A minibinder for the GTP cyclohydrolase 1 type 2 homolog of Escherichia coli

The surface that this minibinder covers on the GTP cyclohydrolase 1 type 2 homolog of Escherichia coli O157:H7 consists mostly of loops and helices, with aromatic and aliphatic side chains set among polar and charged ones. Every structure and outcome described here is computed, and none rests on a binding measurement.

Target sequence: MKNTELEQLINEKLNSAAISDYAPNGLQVEGKETVQKIVTGVTASQALLDEAVRLGADAVIVHHGYFWKGESPVIRGMKRNRLKTLLANDINLYGWHLPLDAHPELGNNAQLAALLGITVMGEIEPLVPWGELTMPVPGLELASWIEARLGRKPLWCGDTGPEVVQRVAWCTGGGQSFIDSAARFGVDAFITGEVSEQTIHSAREQGLHFYAAGHHATERGGIRALSEWLNENTDLDVTFIDIPNPA

Starting binder, 64 residues: RFYFDFDDFDEDRDGLDDLEEAVEESGDYILFDRFYLYYNRYKGDGDYEELFDDLQDFFDDFFQ

This is the structural model for those sequences.
Amino acid sequence: MKNTELEQLINEKLNSAAISDYAPNGLQVEGKETVQKIVTGVTASQALLDEAVRLGADAVIVHHGYFWKGESPVIRGMKRNRLKTLLANDINLYGWHLPLDAHPELGNNAQLAALLGITVMGEIEPLVPWGELTMPVPGLELASWIEARLGRKPLWCGDTGPEVVQRVAWCTGGGQSFIDSAARFGVDAFITGEVSEQTIHSAREQGLHFYAAGHHATERGGIRALSEWLNENTDLDVTFIDIPNPA
Amino acid sequence: RFYFDFDDFDEDRDGLDDLEEAVEESGDYILFDRFYLYYNRYKGDGDYEELFDDLQDFFDDFFQ
Repeated sequence: MKNTELEQLINEKLNSAAISDYAPNGLQVEGKETVQKIVTGVTASQALLDEAVRLGADAVIVHHGYFWKGESPVIRGMKRNRLKTLLANDINLYGWHLPLDAHPELGNNAQLAALLGITVMGEIEPLVPWGELTMPVPGLELASWIEARLGRKPLWCGDTGPEVVQRVAWCTGGGQSFIDSAARFGVDAFITGEVSEQTIHSAREQGLHFYAAGHHATERGGIRALSEWLNENTDLDVTFIDIPNPA
Repeated sequence: RFYFDFDDFDEDRDGLDDLEEAVEESGDYILFDRFYLYYNRYKGDGDYEELFDDLQDFFDDFFQ
């Protein structure tokens, strides 16, 4: 497949053209024209690129790429090393940011709901869905379930939360600022990736469970689902690589 | 900690472009993320008043 054809295929699947973003979605660093072997991951870190080189990849596809708005355009240090690895090995880098969060089937929020067994019932805010657990459970059991399904122990604040959790809202990644919206809506728990110091006060004072389940851990779902979709719908050889990240 | 006064922006296409520029100049990725989430939801409808109201409600919650 040509590198530009792969870009078009994923842009069409994710409806990228309709989504404004603060990072370039699509082919960010051009490599060889013909793509067959693909490595995917959450973030285009040096470790992921080194693994892509070791595996003989023609392309790397990530959720977190390069060239964010507000970033210095000067190529130094870490950015230089990453770009050198791509260019010296003729490897294409692709990134899809908001399109891979928003997609109703492949998206990070949709995949988290599927992974945790949540019945999606609506959205409180853009990309903050809400729904119900299959069965009501104590907050501690939800923390254990999140750990089992994501492979990472969440930070859990349940000091003033209800005895059981049934109604949940979530936002993968850095969605902790939506906790007040979740509380006003009336969910029993809010699940996201990150936590700020004030988030814990908001959870305690508004009487809901809060879970910080990991930015990385909650955003593996989208890129992994895209990888599976490519393997099922093309002749490409796509391998998801999980580079550990405790954040 | 106050990046924007929403009264400074007309609730129309030009005011939205000015607000987007102000968000971009802030360099704050949390504001980028939230601005684009709401922008994408409403940009196709042309309902700029509703967009500005929702952004203001979010920013009020975020900065409280």

The binder's second helix supplies most of the starting interface. Its Tyr29, Phe32, Asp33 and Tyr36 gather around target Tyr22, while Leu37 and Tyr38 meet target Leu127 and Pro126. The first helix reaches target Lys69, and the third lies against target Ser177, Phe178 and Arg184. Each trial makes replacements in the current lead, initially this starting binder.

The first trial, Asp33Phe+Tyr36Thr+Phe62Gln, ranks lower than the start. It removes the side chains that hydrogen-bond to target Tyr22 and Lys69, along with a ring resting on target Ser177. The variant cannot be placed reliably on the target, and any of these losses could be responsible.

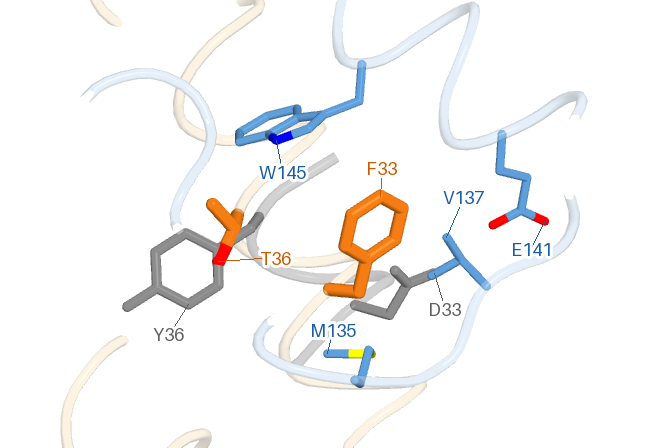
Asp33Phe and Tyr36Thr in superimposed binders, with old side chains gray, new ones orange, and target Met135, Val137, Glu141 and Trp145 blue. Here and below, any dashes link polar atoms that lie close in one sampled model; the text goes by what most predictions agree on, which may be fewer bonds.

With Arg41Lys, predicted affinity is higher, and the variant becomes the current lead. Lysine keeps arginine's packing against target Pro126 but gives up its salt bridge to Glu123. Elsewhere, binder Tyr29 leaves target Tyr22 and Trp68 to hydrogen-bond with Glu194, and binder Glu24 loses its salt bridge to target Lys69. The Glu123 bridge appears dispensable, though the contacts do not clearly explain the gain.

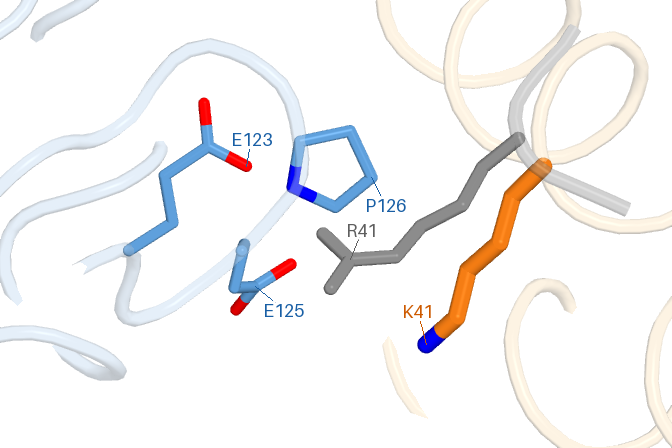
Arg41Lys with target Glu123, Glu125 and Pro126.

Glu20Tyr+Ile30Gln+Tyr39Gln is predicted to impair binding severely. In the current lead, Glu20 forms a salt bridge with target Lys69, Ile30 grazes target Gly174, Gln176 and Ser177, and Tyr39 rests on target Ser20. No dependable binding geometry emerges, so the lost charge cannot be separated from the lost nonpolar surface.

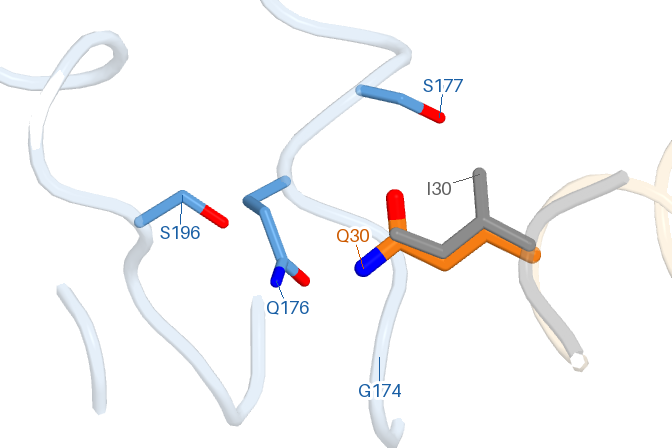
Ile30Gln with target Gly174, Gln176, Ser177 and Ser196.

Glu20Asp+Ile30His+Tyr38His ranks far lower. It shortens the acid that reaches target Lys69 and removes a tyrosine that hydrogen-bonds to target Glu125 and covers Pro126. The new contacts are uncertain. Binder Ile30 has again become more polar, and it may support the binder's own fold, but neither trial isolates it.

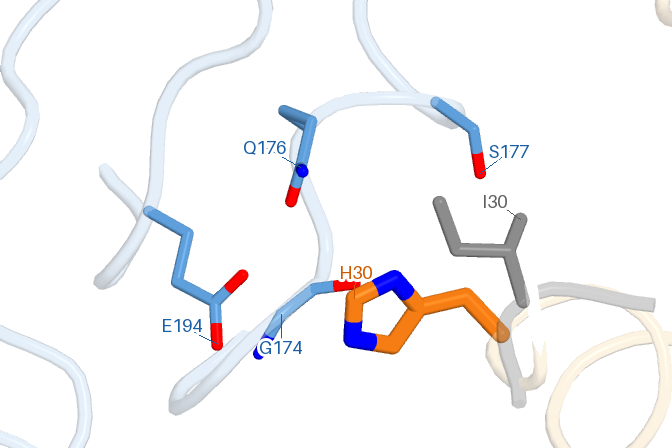
Ile30His with target Gly174, Gln176, Ser177 and Glu194.

Tyr29His+Phe32Met+Asp33Glu is predicted to be neutral and is not kept. Binder His29 trades tyrosine's bond to target Glu194 for hydrogen bonds to Tyr22 and packing against Tyr22 and Trp68, while methionine retains phenylalanine's partners. The longer binder Glu33 reaches target Leu98 but loses the hydrogen bond to Tyr22 and approaches the negative Asp101. Gains and costs may cancel.

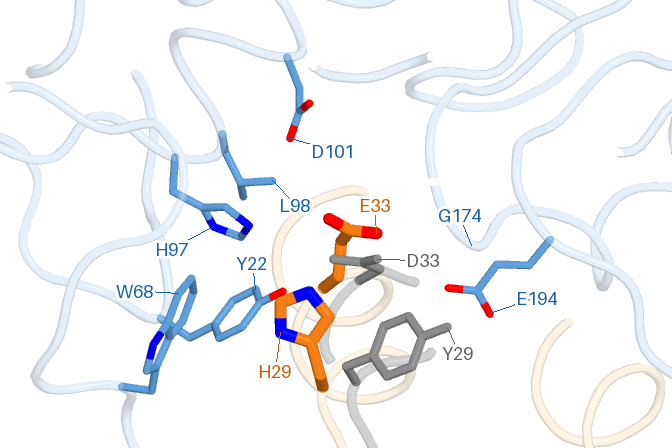
Tyr29His and Asp33Glu with target Tyr22, Trp68, Leu98, Asp101 and Glu194.

For Phe32Met+Asp33Glu+Asn40Asp, predicted affinity is lower. The replaced positions keep their contacts, and binder Asp40 even adds a hydrogen bond to target Ser20. Among the shifts elsewhere, however, binder Glu20 loses its bridge to target Lys69 and binder Tyr39 leaves target Ser20. Comparison with the preceding trial casts suspicion on the new charge at position 40, although the absence of binder His29 could also matter.

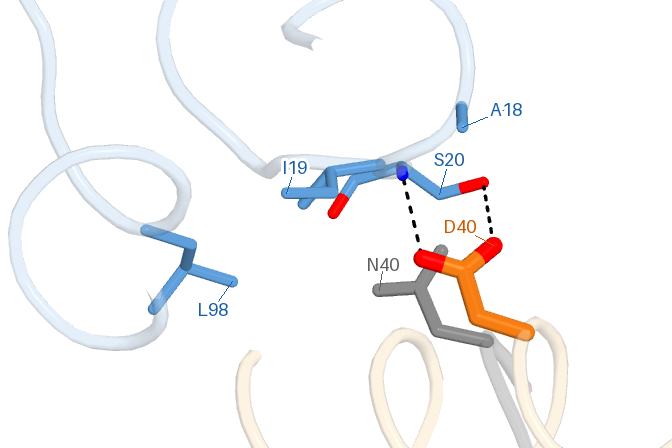
Asn40Asp with target Ala18, Ile19, Ser20 and Leu98.

Tyr36Gln+Leu37Val+Phe58Thr is predicted to be strongly deleterious. In the current lead, Tyr36 lies across target Ser20, Asp21 and Tyr22 and hydrogen-bonds to Lys69. Binder Leu37 meets target Pro126, Leu127 and Phe178, and binder Phe58 meets target Ser177. All the new side chains are smaller, so lost packing is a plausible cause, but the modelled complex is too uncertain to show it.

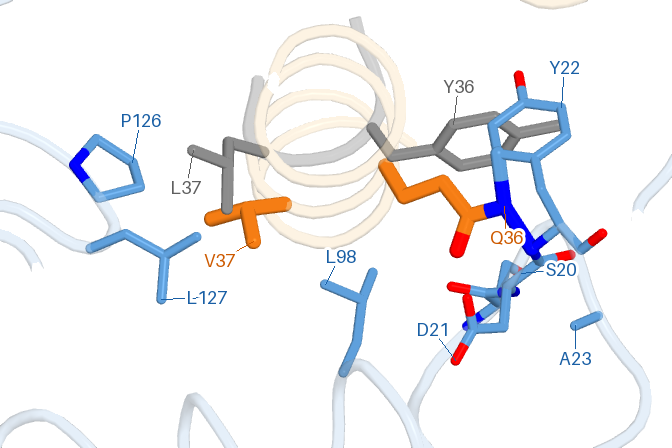
Tyr36Gln and Leu37Val with target Ser20, Asp21, Tyr22, Pro126 and Leu127.

Ile30Leu+Tyr39Thr+Asn40Thr ranks far lower, with no trustworthy placement on the target. The replaced Tyr39 and Asn40 both contact target Ser20, the asparagine through a hydrogen bond to its backbone. Threonine branches close to the main chain and is a poor helix former, so an adjacent pair might disturb this stretch. Reshaping binder position 30 may contribute too.

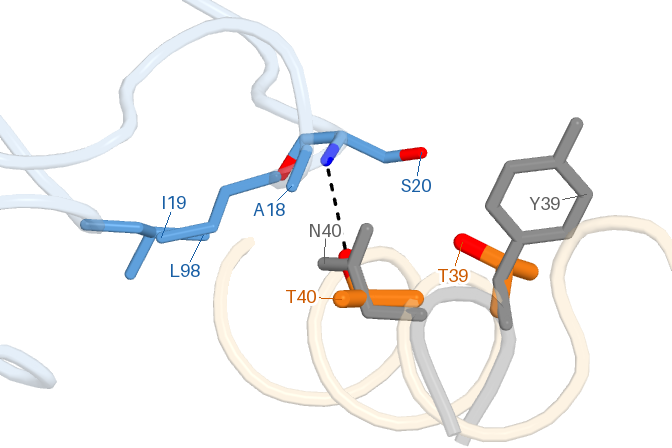
Tyr39Thr and Asn40Thr with target Ala18, Ile19, Ser20 and Leu98.

Phe32Met alone leaves predicted affinity about the same, and the current lead stays. Methionine lies against target Tyr22 and Lys69 as phenylalanine does. A flexible nonpolar chain seems able to stand in for the ring here.

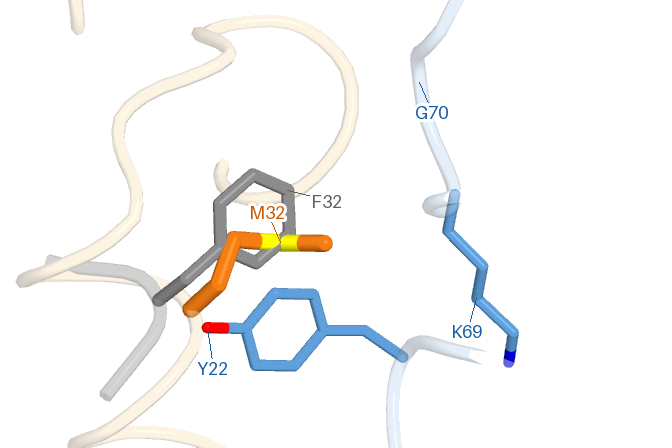
Phe32Met with target Tyr22, Lys69 and Gly70.

Tyr29His+Leu37Ile+Asp57Asn is predicted to improve binding, and all three replacements enter the current lead. Binder position 29 moves from target Gly174 and Glu194 to lie against Tyr22 and Trp68, with a backbone hydrogen bond to Tyr22. Binder Ile37 keeps target Pro126 and Leu127 and exchanges Phe178 for Leu98, while position 57 has no persistent contact before or after. New hydrogen bonds join binder Asp33 to target His97 and binder Arg34 to the backbone of target Pro126. The second helix may be better seated, but no single replacement can take the credit.

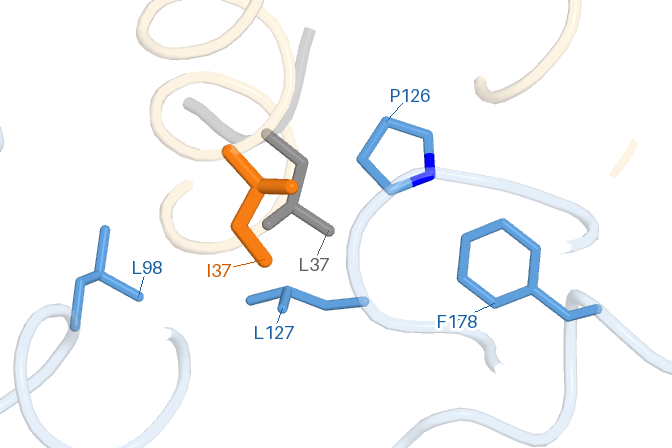
Leu37Ile with target Leu98, Pro126, Leu127 and Phe178.

Gln64Glu ranks about level with the current lead and is not adopted. The terminal glutamine only brushes target Asp180 and Gln198, and glutamate puts a like charge beside Asp180. A mobile chain end may accommodate that repulsion at little cost.

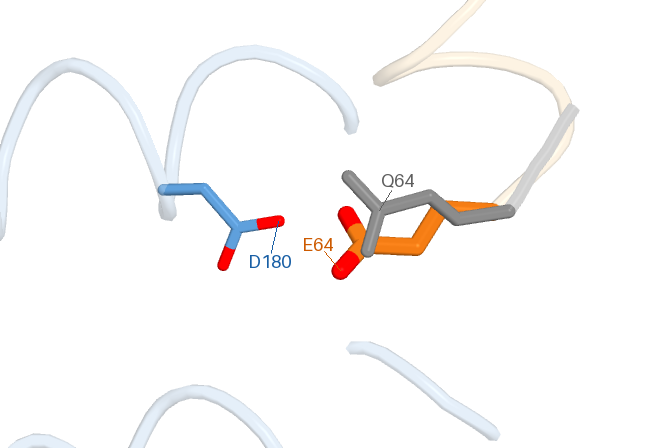
Gln64Glu with target Asp180.

With Tyr38Trp+Lys43Leu+Asp61Glu, predicted affinity is much lower. Tryptophan is bulkier than the tyrosine that bonds to target Glu125 and lacks its hydroxyl. Leucine has no polar group to match lysine's hydrogen bonds to target Ala18 and Ser20, and glutamate lengthens the acid paired with target Arg184. Lost polar pairing is a reasonable inference, though there is no reliable complex in which to check it.

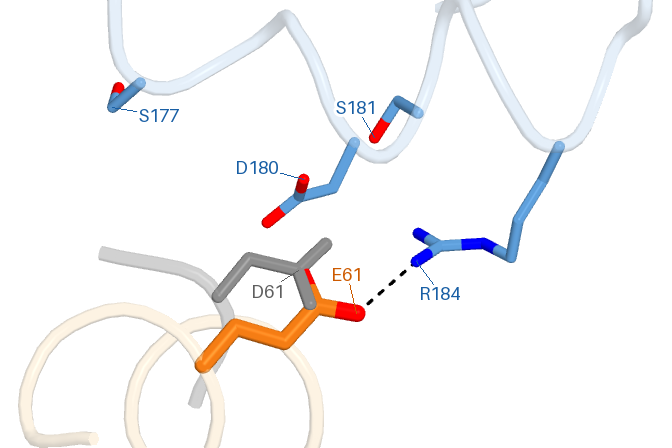
Asp61Glu with target Ser177, Asp180, Ser181 and Arg184.

Asp14Glu+Phe32Met+Asp33Glu is predicted to be neutral, leaving the current lead in place. Binder position 14 makes no lasting target contact, and Met32 keeps target Tyr22 but not Lys69. Binder Glu33 gains packing against target His97 and Leu98, perhaps offset by its approach to Asp101 and its lost hydrogen bond to Tyr22. This tolerance of Phe32Met+Asp33Glu adds to the earlier suspicion of Asn40Asp.

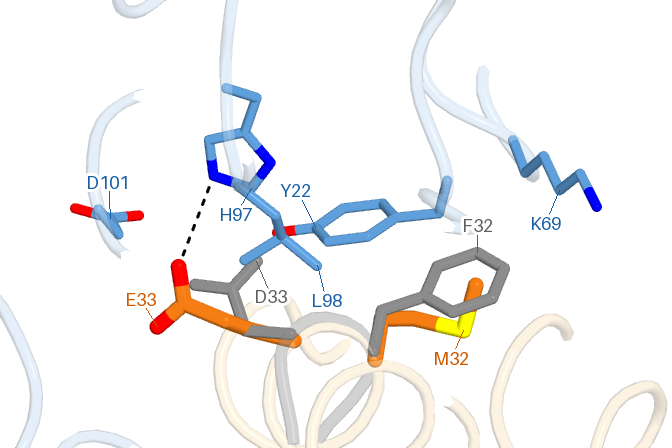
Phe32Met and Asp33Glu with target Tyr22, Lys69, His97, Leu98 and Asp101.

Glu24Ile+Phe32Met+Phe63Met makes no appreciable difference to the ranking and is set aside. Binder Ile24 loses glutamate's contact with target Gly70 but still lies against Lys69, presumably along its hydrocarbon stem. Binder Met32 again keeps only target Tyr22, and neither side chain at position 63 engages the target consistently.

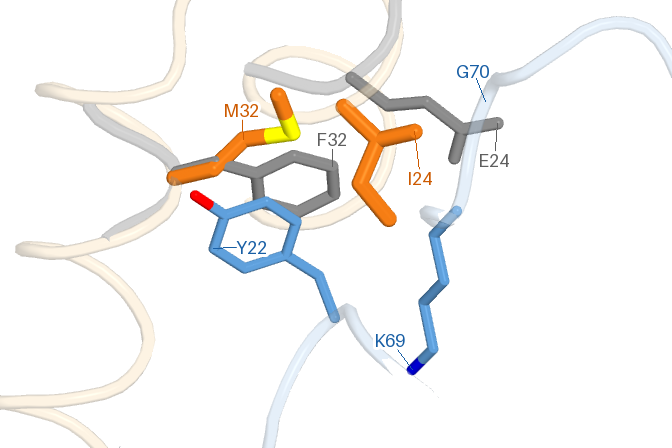
Glu24Ile and Phe32Met with target Tyr22, Lys69 and Gly70.

Glu20Leu+Phe32Trp+Arg34Tyr is predicted to impair binding greatly. Tryptophan retains phenylalanine's partners, but binder Leu20 cannot form the salt bridge to target Lys69, which pairs with binder Glu24 instead. Binder Tyr34 still meets target Phe178 but loses arginine's hydrogen bonds to the backbone of Pro126 and Leu127. These polar losses offer a likely explanation, though tryptophan's bulk is not excluded.

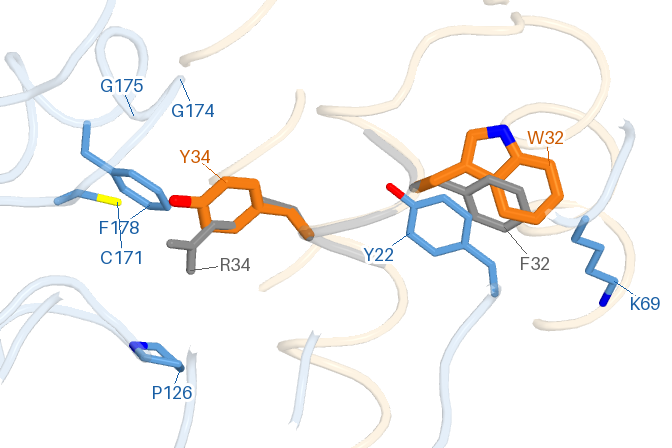
Phe32Trp and Arg34Tyr with target Tyr22, Lys69, Pro126 and Phe178.

Glu24Ile+Phe32Met+Asp54Ser ranks higher and becomes the current lead. Binder Ile24 again keeps target Lys69 without Gly70, and binder Met32 keeps target Tyr22 without Lys69. Position 54 has no stable target contact as either residue, so the contacts do not explain the gain. The same pair is neutral alongside Phe63Met, which suggests a benefit from Ser54, perhaps through less charge crowding in this acidic binder, or from retaining Phe63.

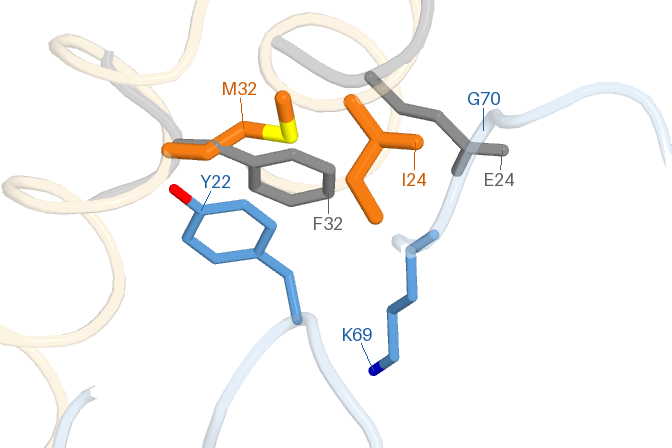
Glu24Ile and Phe32Met with target Tyr22, Lys69 and Gly70.

The best design overall carries Glu24Ile+Tyr29His+Phe32Met+Leu37Ile+Arg41Lys+Asp54Ser+Asp57Asn. It ranks far higher than the start, and its interface is predicted with moderate confidence.

Final binder: RFYFDFDDFDEDRDGLDDLEEAVIESGDHILMDRFYIYYNKYKGDGDYEELFDSLQNFFDDFFQ

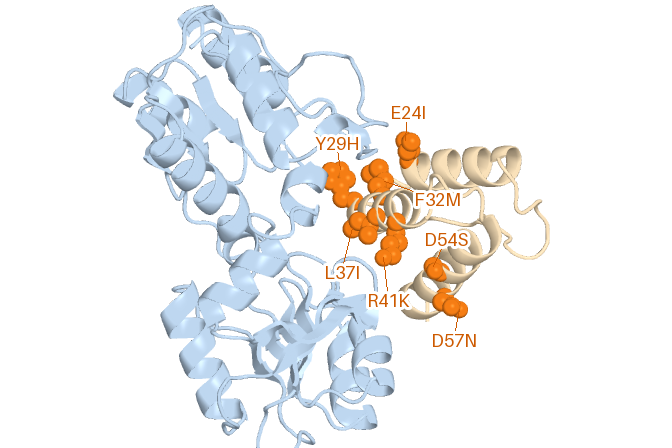
The final complex, with the target pale blue, the binder pale orange and side chains that differ from the start as orange spheres.

The predictions favor a binder whose second helix surrounds target Tyr22, using histidine at 29, methionine or phenylalanine at 32, an acid at 33 and tyrosine at 36. The target's Glu125 to Leu127 segment is matched by binder Arg34 as a hydrogen-bond donor to its backbone, an aliphatic Ile37, Tyr38, and lysine rather than arginine at 41. Binder Tyr39, an uncharged Asn40 and Lys43 hold the loop around target Ser20. On the flanks, binder Glu20 and Asp61 pair with target Lys69 and Arg184, position 24 can be nonpolar, and uncharged residues at 54 and 57 accompany higher predicted affinity.

The predictions disfavor combinations that shrink binder positions 36 and 37, replace Ile30, put an acid at 40, or disturb the polar contacts of positions 20, 34, 38 and 43. Because these warnings come from grouped replacements, each applies more firmly to its combination than to any one residue.